# Recognizing an exposed arginine: an antibody Fv against a PTS EIIB domain

A charged protein surface is already well served by water. A binder that covers it must replace the lost hydration with polar partners while also fitting the nonpolar groups nearby. The PTS EIIB type-1 domain-containing protein from Actinomycetes poses this problem at a site where an arginine and a lysine lie among short helices, glycine-bearing loops and an accessible leucine.

All structures and binding effects described here are model predictions, and experiments might show something different.

Target sequence: MAIEQTLIDALGGHLNIVEVEPCTMRIRVQVKTQRAVDEAALRVDGVLAVVRSGDVVQIVCGANSDDIATAMIASIQSVAHDTPVEALSQRAHA

Starting Fv: VH: QVQLVQSGAEVKKPGASVKVSCKAFGYTDPAYDIHWVRQAPGQGLEWVGWIFPYTGKIKYAQKFQGRVTMTRDTSISTAYMELSRLRSDDTAVYYCAREYPNDGYYRMLVWGQGTMVTVSS VL: DIQMTQSPSSVSASVGDRVTIACRASQDISSSLNWYQQRPGKAPQLLIYAASNLHSGVPSRFSGSGSGTDFTLTINSLQPEDFATYYCQQSYTDFDTFGGGTKLEIK

Modelled complex:
């Protein structure tokens, strides 16, 4: 599994992710809930540190952080395009 | 506005199982935890566990490990709690509650109406 | 697990009185403490979150304070609708726990 998908899954999946921001040496991720985050699963090769505070998870990947963050954003956008949240919500109401 | 509607009251014999449902209405984002909390007659609130419906991740209170199973069906916005090997001291009202975490401060904001489970020999 | 101890277990008071309810955590929980009100036969309702933040629509006579291990709920000028049971609950860990409750009865 590619590192960006591993990180997305460990963060509770794309619906738990509010925003991904590349921050040079780290990836800043705003989540809906920290409870869904599996910190042990975030600690893969290439992850130097994980810092959690409030609704933010910071994943320190060093020089690769921006490339990984860009791949995460692209992956989240691809899944959102294929499975619209509105369609799931409408079925939930029926 | 989210509302939680629970299944009806149950009467069970010792040794049986019960499965309580909790259906969400309104904006039904599956990326919010559903908690289960019970209250025996005349007693306080007791946390049973939570499920994160989007991934199915669970946490159970130690007291219920091995007897409780929490599941969900996100296609119908419904969470379930099943309690097995029932005994008389499992008689309680079982509540579901949706956690509201988006400012980093977790709290059980929306509660279901409760489901009375009576276990009698 | 984090144990939450409420005191007193019950209190008798009159309309207009000031009441204070205490909640103590077995370890430091920062400000991750909520207060709920439960009227007889009803589901609990959120009053205060994060130790001191009043939930929308809750009357200003309710207030919360504390951090770390010691927390209080204060009700100024009790009203007839305030006679209920009050619970604290910690949300610091993934294993939530409630205090034992404080029943507020009319004197």
């Amino acid at each position: 599994m590619a590192i960006e998908q591993t990180l997305i899954d460990a963060l509770g999946g794309h619906l738990n992710i509010v925003e991904v921001e590349p921050c040079t040496m780290r990836i800043r991720v705003q989540v809906k809930t920290q409870r869904a985050v599996d910190e042990a699963a975030l600690r893969v090769d290439g992850v130097l540190a994980v810092v959690r505070s409030g609704d933010v998870v910071q994943i320190v990947c060093g020089a690769n952080s921006d490339d990984i963050a860009t791949a995460m954003i692209a992956s989240i956008q691809s899944v959102a395009h294929d499975t619209p949240v509105e369609a799931l919500s409408q079925r939930a109401h029926a | 506005q989210v509302q939680l509607v629970q299944s009806g009251a149950e009467v069970k014999k010792p040794g049986a199982s019960v499965k309580v449902s909790c259906k969400a209405f309104g904006y039904t984002d599956p990326a919010y935890d559903i908690h289960w909390v019970r209250q025996a007659p005349g007693q306080g609130l007791e946390w049973v566990g939570w499920i994160f419906p989007y991934t199915g991740k669970i946490k159970y209170a130690q007291k219920f490990q091995g007897r409780v199973t929490m599941t969900r069906d996100t296609s119908i916005s419904t969470a379930y709690m099943e309690l097995s090997r029932l005994r008389s001291d499992d008689t309680a009202v079982y509540y579901c509650a949706r956690e509201y975490p988006n400012d980093g401060y977790y709290r059980m904001l929306v509660w279901g109406q409760g489901t009375m489970v009576t276990v009698s020999s | 697990d984090i144990q939450m101890t409420q005191s007193p277990s019950s209190v008798s008071a009159s309309v207009g009185d000031r009441v204070t309810i205490a909640c103590r955590a077995s370890q430091d929980i920062s400000s991750s403490l909520n207060w709920y009100q439960q009227r007889p036969g009803k589901a609990p309702q959120l009053l205060i979150y994060a130790a001191s933040n009043l939930h929308s629509g809750v009357p200003s006579r309710f207030s919360g304070s504390g951090s770390g291990t010691d927390f209080t709920l204060t009700i100024n000028s009790l009203q007839p609708e305030d006679f209920a049971t009050y619970y604290c609950q910690q949300s610091y860990t993934d294993f939530d726990t409630f205090g034992g409750g404080t029943k507020l009865e009319i004197k």

Binder residues carry the prefix VH or VL, and numbering runs sequentially along each chain instead of following an antibody scheme.

In the starting complex, target R35 forms salt bridges with VH D33, VH E99, VL D94 and VL D96, and rests against VH W50 and VH Y106. Beside it, VH D29 pairs with target K32, while CDR-H1 and CDR-H2 cover target G12 through N16. This design is the current lead until a mutant improves on it.

## VH G104D

One would expect the VH G104D mutant to bind the target far more weakly than the current lead. The glycine, in CDR-H3, only grazes target G54 and D55. With aspartate there, the complex has no reliable predicted arrangement, so the cause must be inferred: a carboxylate may be repelled by target D55, or the loop may need the backbone freedom of glycine. Glycine stays.

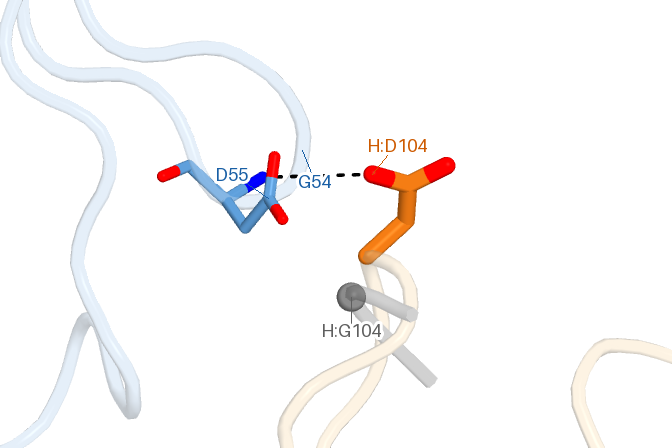
VH G104D beside target G54 and D55, with the old side chain in gray, the new one in orange and target residues in blue. In every panel, a dashed line is a polar contact in that particular model; the description keeps to bonds found in a majority of the models.

## VH Y27L

With VH Y27L, the binder is predicted to grip the target worse. This CDR-H1 tyrosine makes only glancing contact with target S89, and leucine makes no lasting contact. The binder nevertheless shifts and exchanges interactions around target R35, which loses its salt bridge to VH D33 and its hydrogen bonds to VH K57 and VL T93, while gaining a hydrogen bond to the VL D94 backbone. The aromatic ring may support the shape of its loop, and it is retained.

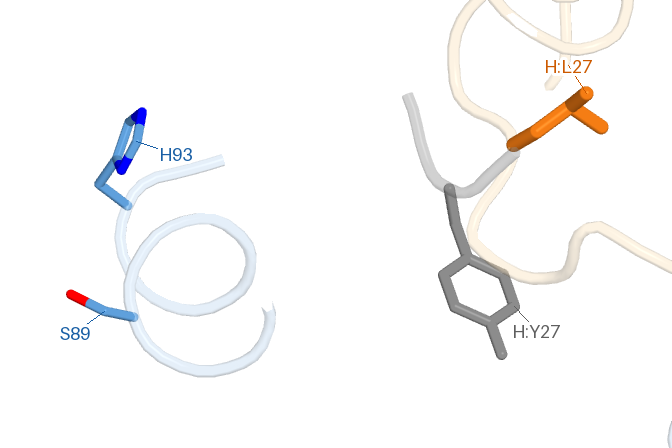
VH Y27L with target S89 and H93.

## VH K57M

If you make VH K57M, predicted binding goes down. In CDR-H2, the lysine hydrogen-bonds to the backbone of target R35 and V37 and lies against A36. Methionine preserves the contact with target A36 and reaches D38, but cannot donate hydrogen bonds to backbone carbonyls. The added packing seems a poor substitute, and lysine remains.

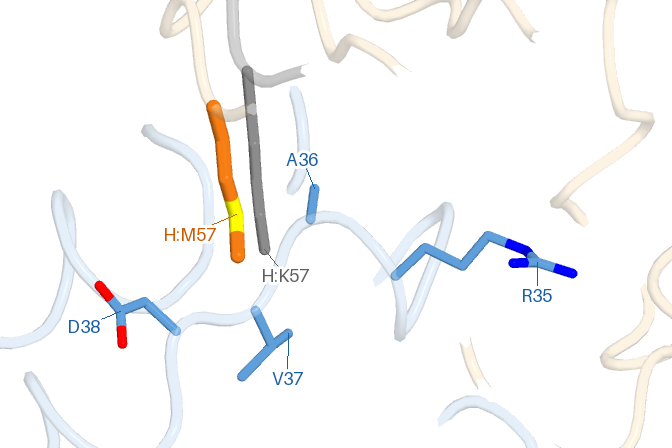
VH K57M with target R35, A36, V37 and D38.

## VH R107Y

VH R107Y yields a binder that is modelled to grip the target more firmly than the current lead. Neither residue at this CDR-H3 position keeps steady contact with the target. Elsewhere, the VL S91 backbone gains a hydrogen bond to target R35, while VH D33 loses its salt bridge to that arginine and VH A31 parts from target K32.

These exchanges do not clearly explain the gain, although removing a positive charge may help against a site bearing arginine and lysine. The mutant becomes the current lead.

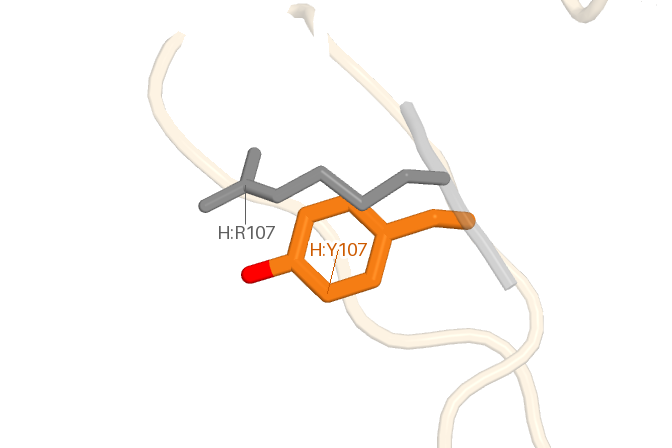
VH R107Y, with no target residue near enough to be drawn.

## VH I58T

The VH I58T mutant would be expected to bind more weakly than the current lead. Neither isoleucine nor threonine engages the target from this CDR-H2 position, so the contacts offer no explanation. The larger, nonpolar side chain may help brace the loop from within. Isoleucine is kept.

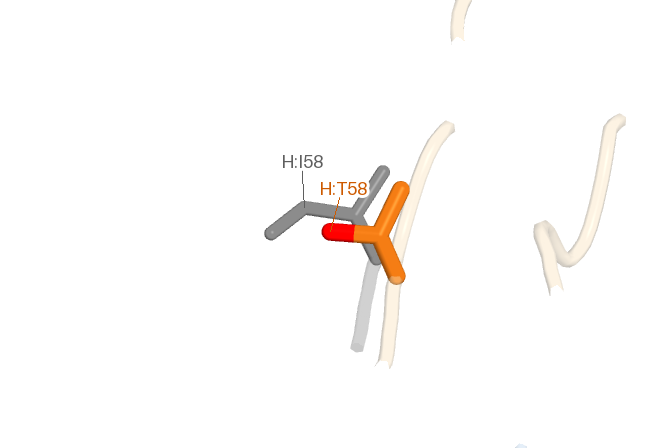
VH I58T, with no target residue within drawing range.

## VH Y107A

With VH Y107A, the modelled grip on the target improves. Alanine packs against target L88, which tyrosine does not engage, and the binder settles into a new position. VH Y32 now lies against target E86 and hydrogen-bonds to its backbone. At target R35, the VH D33 salt bridge returns and the VL S91 hydrogen bond disappears.

A small, neutral residue plausibly lets the target loop around L88 approach more closely than arginine or tyrosine allows. Removing atoms can thus create contacts, and alanine is carried forward in the current lead.

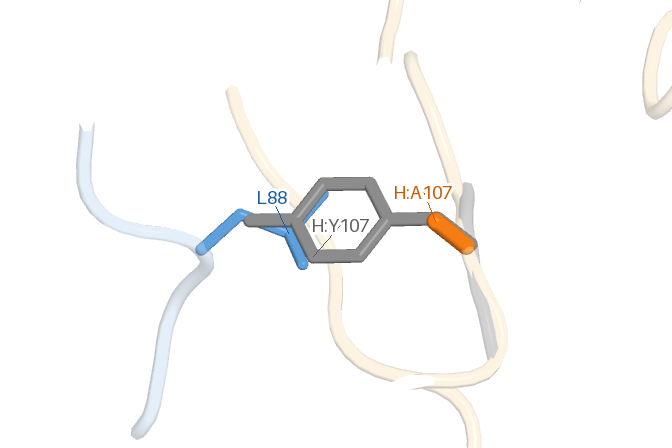
VH Y107A with target L88, the old binder overlaid on the new pose.

## VH T55V

If you make VH T55V, computed binding falls sharply. The CDR-H2 threonine sits against target G12, whereas the valine mutant cannot be placed on the target with confidence. Valine has nearly the same shape, with a methyl in place of the hydroxyl, but that hydroxyl has no evident hydrogen bond to the target. The contacts leave so large a loss unexplained, and threonine stays.

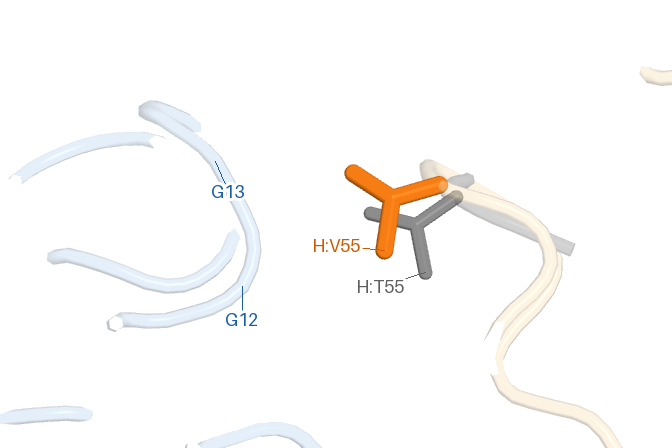
VH T55V with target G12 and G13.

## VH A31S

VH A31S yields a binder predicted to hold the target less firmly than the current lead. Serine preserves this CDR-H1 position's packing against target L15 and adds a hydrogen bond to target K32, while VL L54 loses contact with target R91. A new hydrogen bond need not be a net gain: here it may fail to repay the cost of stripping water from a hydroxyl beside leucine. Alanine is retained.

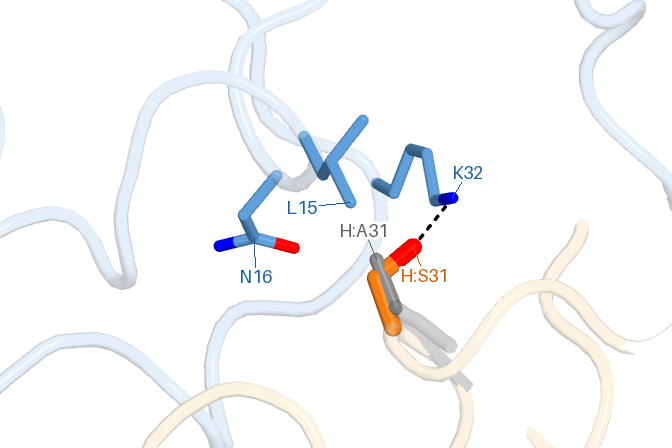
VH A31S with target L15, N16 and K32.

## VH D33I

One would expect the VH D33I mutant to bind more tightly than the current lead. Isoleucine gives up this CDR-H1 position's salt bridge to target R35 but still packs against the arginine, which regains its hydrogen bond to the VL S91 backbone. Contacts from VL L54, H55 and S56 to target S89 and R91 are lost.

Target R35 still pairs with VH E99, VL D94 and VL D96, so the aspartate may be surplus charge, costly to bury near other carboxylates. A nonpolar wall beside the arginine appears to serve better. The substitution joins VH A107 in the current lead.

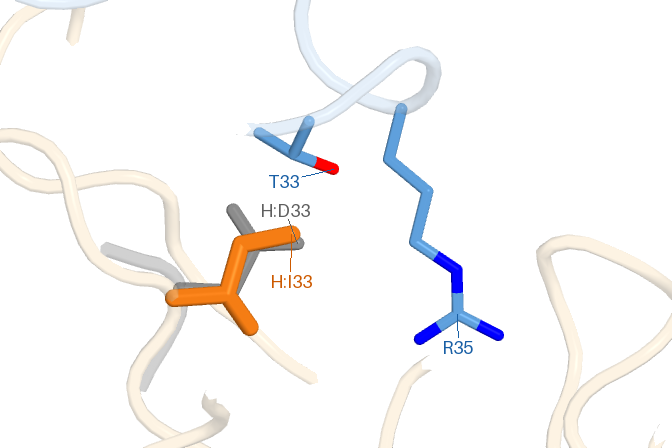
VH D33I with target T33 and R35.

## VH A31Y

With VH A31Y, the binder is predicted to grip far worse. Tyrosine keeps the contact with target L15 and also reaches K32, but the binder moves. VH P30 leaves target L15, and VH Y32 loses its packing and hydrogen bond with target E86. The ring is probably too bulky for this space. Together with the serine result, this suggests a preference for a small, nonpolar residue, and alanine stays.

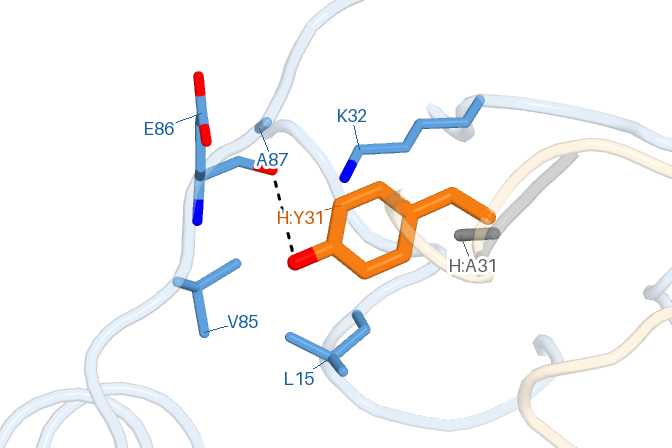
VH A31Y with target L15, K32, V85, E86 and A87, the old binder overlaid on the new pose.

## VH T55I

If you make VH T55I, predicted binding stays about where it is. Isoleucine rests on target G12 just as threonine does, and the current lead is unchanged.

Since isoleucine is also branched and lacks a hydroxyl, the valine result cannot be read as a simple need for polarity or small size. The two mutants also differ at VH position 33, so the contrast may depend on context.

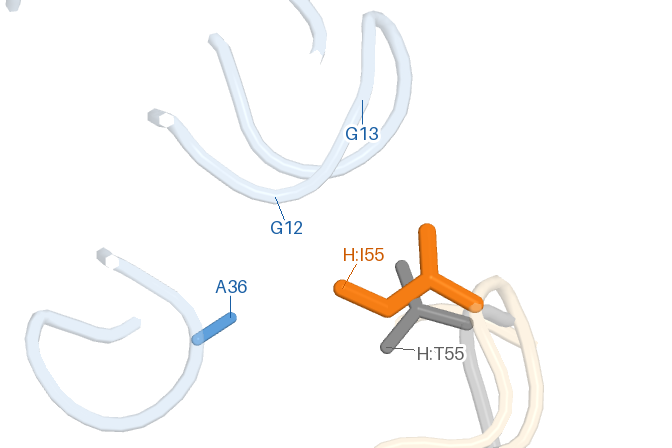
VH T55I with target G12, G13 and A36.

## VH E99I

VH E99I yields a binder computed to grip far less firmly than the current lead. The CDR-H3 glutamate packs against target R35 and forms a salt bridge with it, whereas isoleucine merely brushes target T33. The binder shifts, and target E86 loses its contacts with VH Y32 and its salt bridge with VH R98.

Replacing an acid with isoleucine therefore has opposite predicted effects at VH positions 33 and 99. The glutamate may be better placed to pair with the arginine, or harder to spare once the aspartate is gone. It is kept.

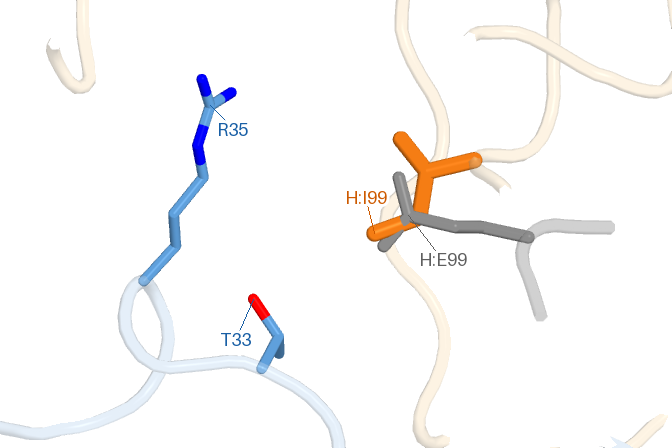
VH E99I with target T33 and R35.

## VH Y105L

The VH Y105L mutant would be expected to bind about as tightly as the current lead. Both side chains only skim target L88, suggesting that this CDR-H3 ring contributes little directly. A hydrogen bond appears between VH D103 and the backbone of target D55 without a clear benefit, and the substitution is not carried forward.

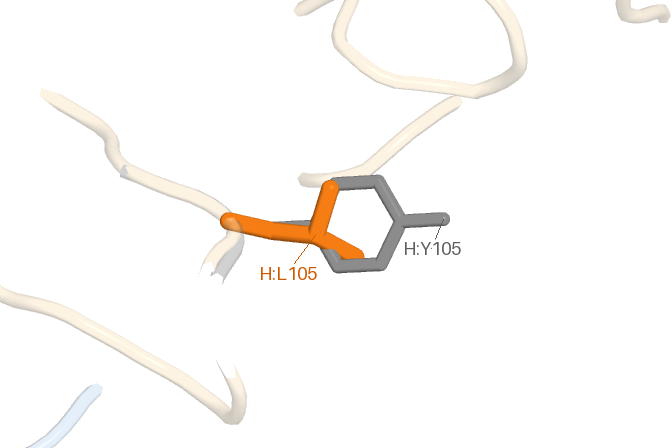
VH Y105L, with no target residue close enough to be shown.

## VH P101I

With VH P101I, the modelled grip weakens. In the current lead, this CDR-H3 proline lies against target K32 and makes a backbone-to-backbone hydrogen bond with target L88. Isoleucine trades both for packing on target T33, the binder shifts, and VH Y32 and VH R98 release target E86. The proline ring probably holds the loop in a shape that meets both stretches of the target at once. Proline remains.

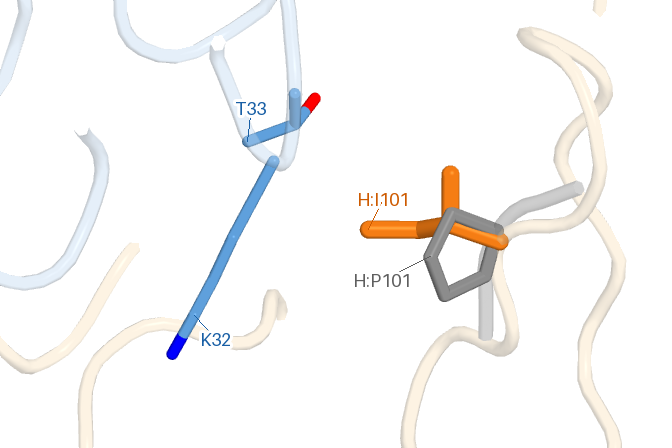
VH P101I with target K32 and T33, the old binder overlaid on the new pose.

## VH N102Y

If you make VH N102Y, computed binding is essentially unchanged. The CDR-H3 asparagine lies against target L88 and hydrogen-bonds to its backbone, while tyrosine finds no stable partner. The binder moves, again separating VH Y32 and VH R98 from target E86.

The contacts do not reveal what offsets these losses. The result does caution against blaming the earlier predicted declines on target E86 alone. Asparagine stays.

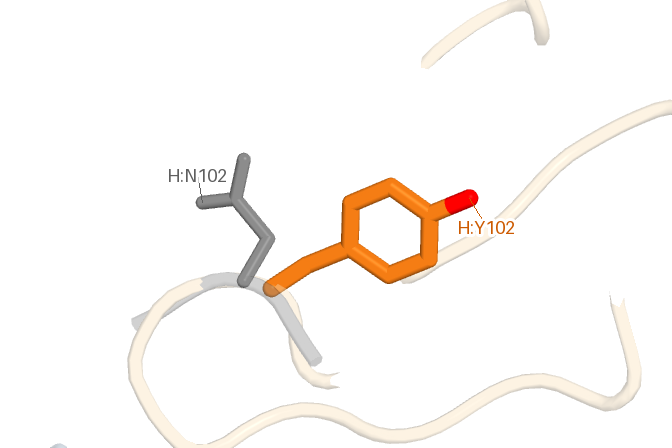
VH N102Y, with the old binder overlaid on the new pose and no target residue near enough to be drawn.

## VL H55Y

VL H55Y yields a binder predicted to grip about as firmly as the current lead. In CDR-L2, a marginal contact with target S89 gives way to an equally marginal one with L88. VH Y100 loses its packing on target A87, and VH N102 its hydrogen bond to target L88. This edge of the interface appears tolerant, and histidine is retained.

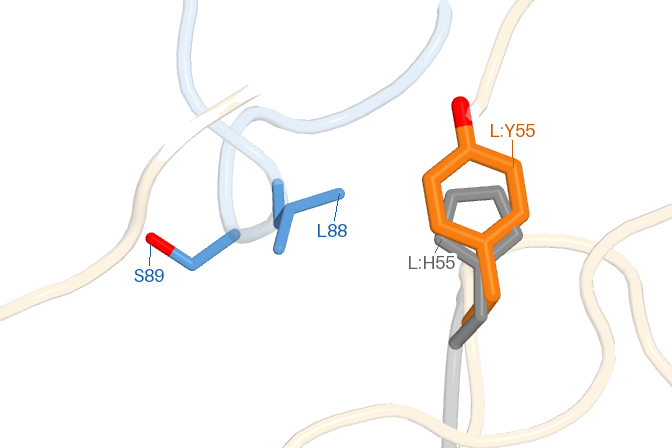
VL H55Y with target L88 and S89.

## The resulting Fv: VH D33I and VH R107A

The best design overall carries VH D33I and VH R107A, the latter reached by way of tyrosine. It is predicted to bind far better than the starting Fv, and its interface is modelled with confidence.

Final Fv: VH: QVQLVQSGAEVKKPGASVKVSCKAFGYTDPAYIIHWVRQAPGQGLEWVGWIFPYTGKIKYAQKFQGRVTMTRDTSISTAYMELSRLRSDDTAVYYCAREYPNDGYYAMLVWGQGTMVTVSS VL: DIQMTQSPSSVSASVGDRVTIACRASQDISSSLNWYQQRPGKAPQLLIYAASNLHSGVPSRFSGSGSGTDFTLTINSLQPEDFATYYCQQSYTDFDTFGGGTKLEIK

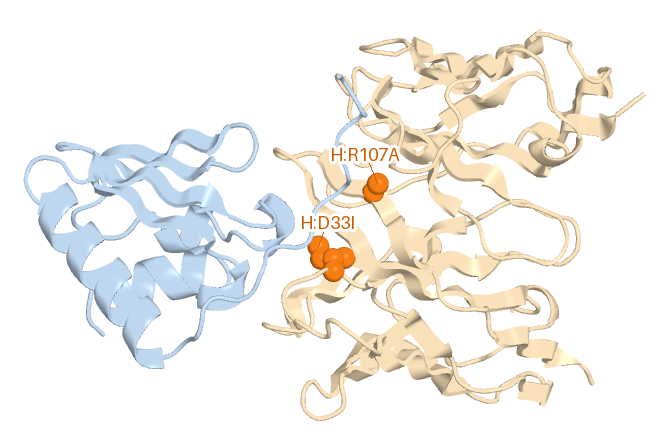
The whole final complex, with the target in pale blue, the binder in pale orange and the side chains that differ from the start as orange spheres.

## What this target wants from a binder

The predictions favor a pocket for target R35 that combines charge with nonpolar walls. VH E99, VL D94 and VL D96 supply carboxylates, the backbones of VL S91 and VL T93 add hydrogen bonds, and VH I33, W50 and Y106 provide packing. Of the acids tested, glutamate is strongly favored at VH 99, while isoleucine is preferred to aspartate at VH 33.

Around that pocket, they favor a small, nonpolar residue at VH 31 against target L15, a hydrogen-bond donor such as lysine at VH 57, and proline at VH 101. Alanine is the preferred residue among those tried at VH 107, where it meets target L88. VH Y32, R98, Y100 and N102 engage the same target loop, although some of those contacts can be lost at little predicted cost.

The models argue against bulk or a hydroxyl at VH 31, aspartate in place of VH G104, and valine at VH 55, even though isoleucine is tolerated there. They also favor keeping VH Y27 and VH I58, a reminder that a residue with little direct contact can still influence predicted binding.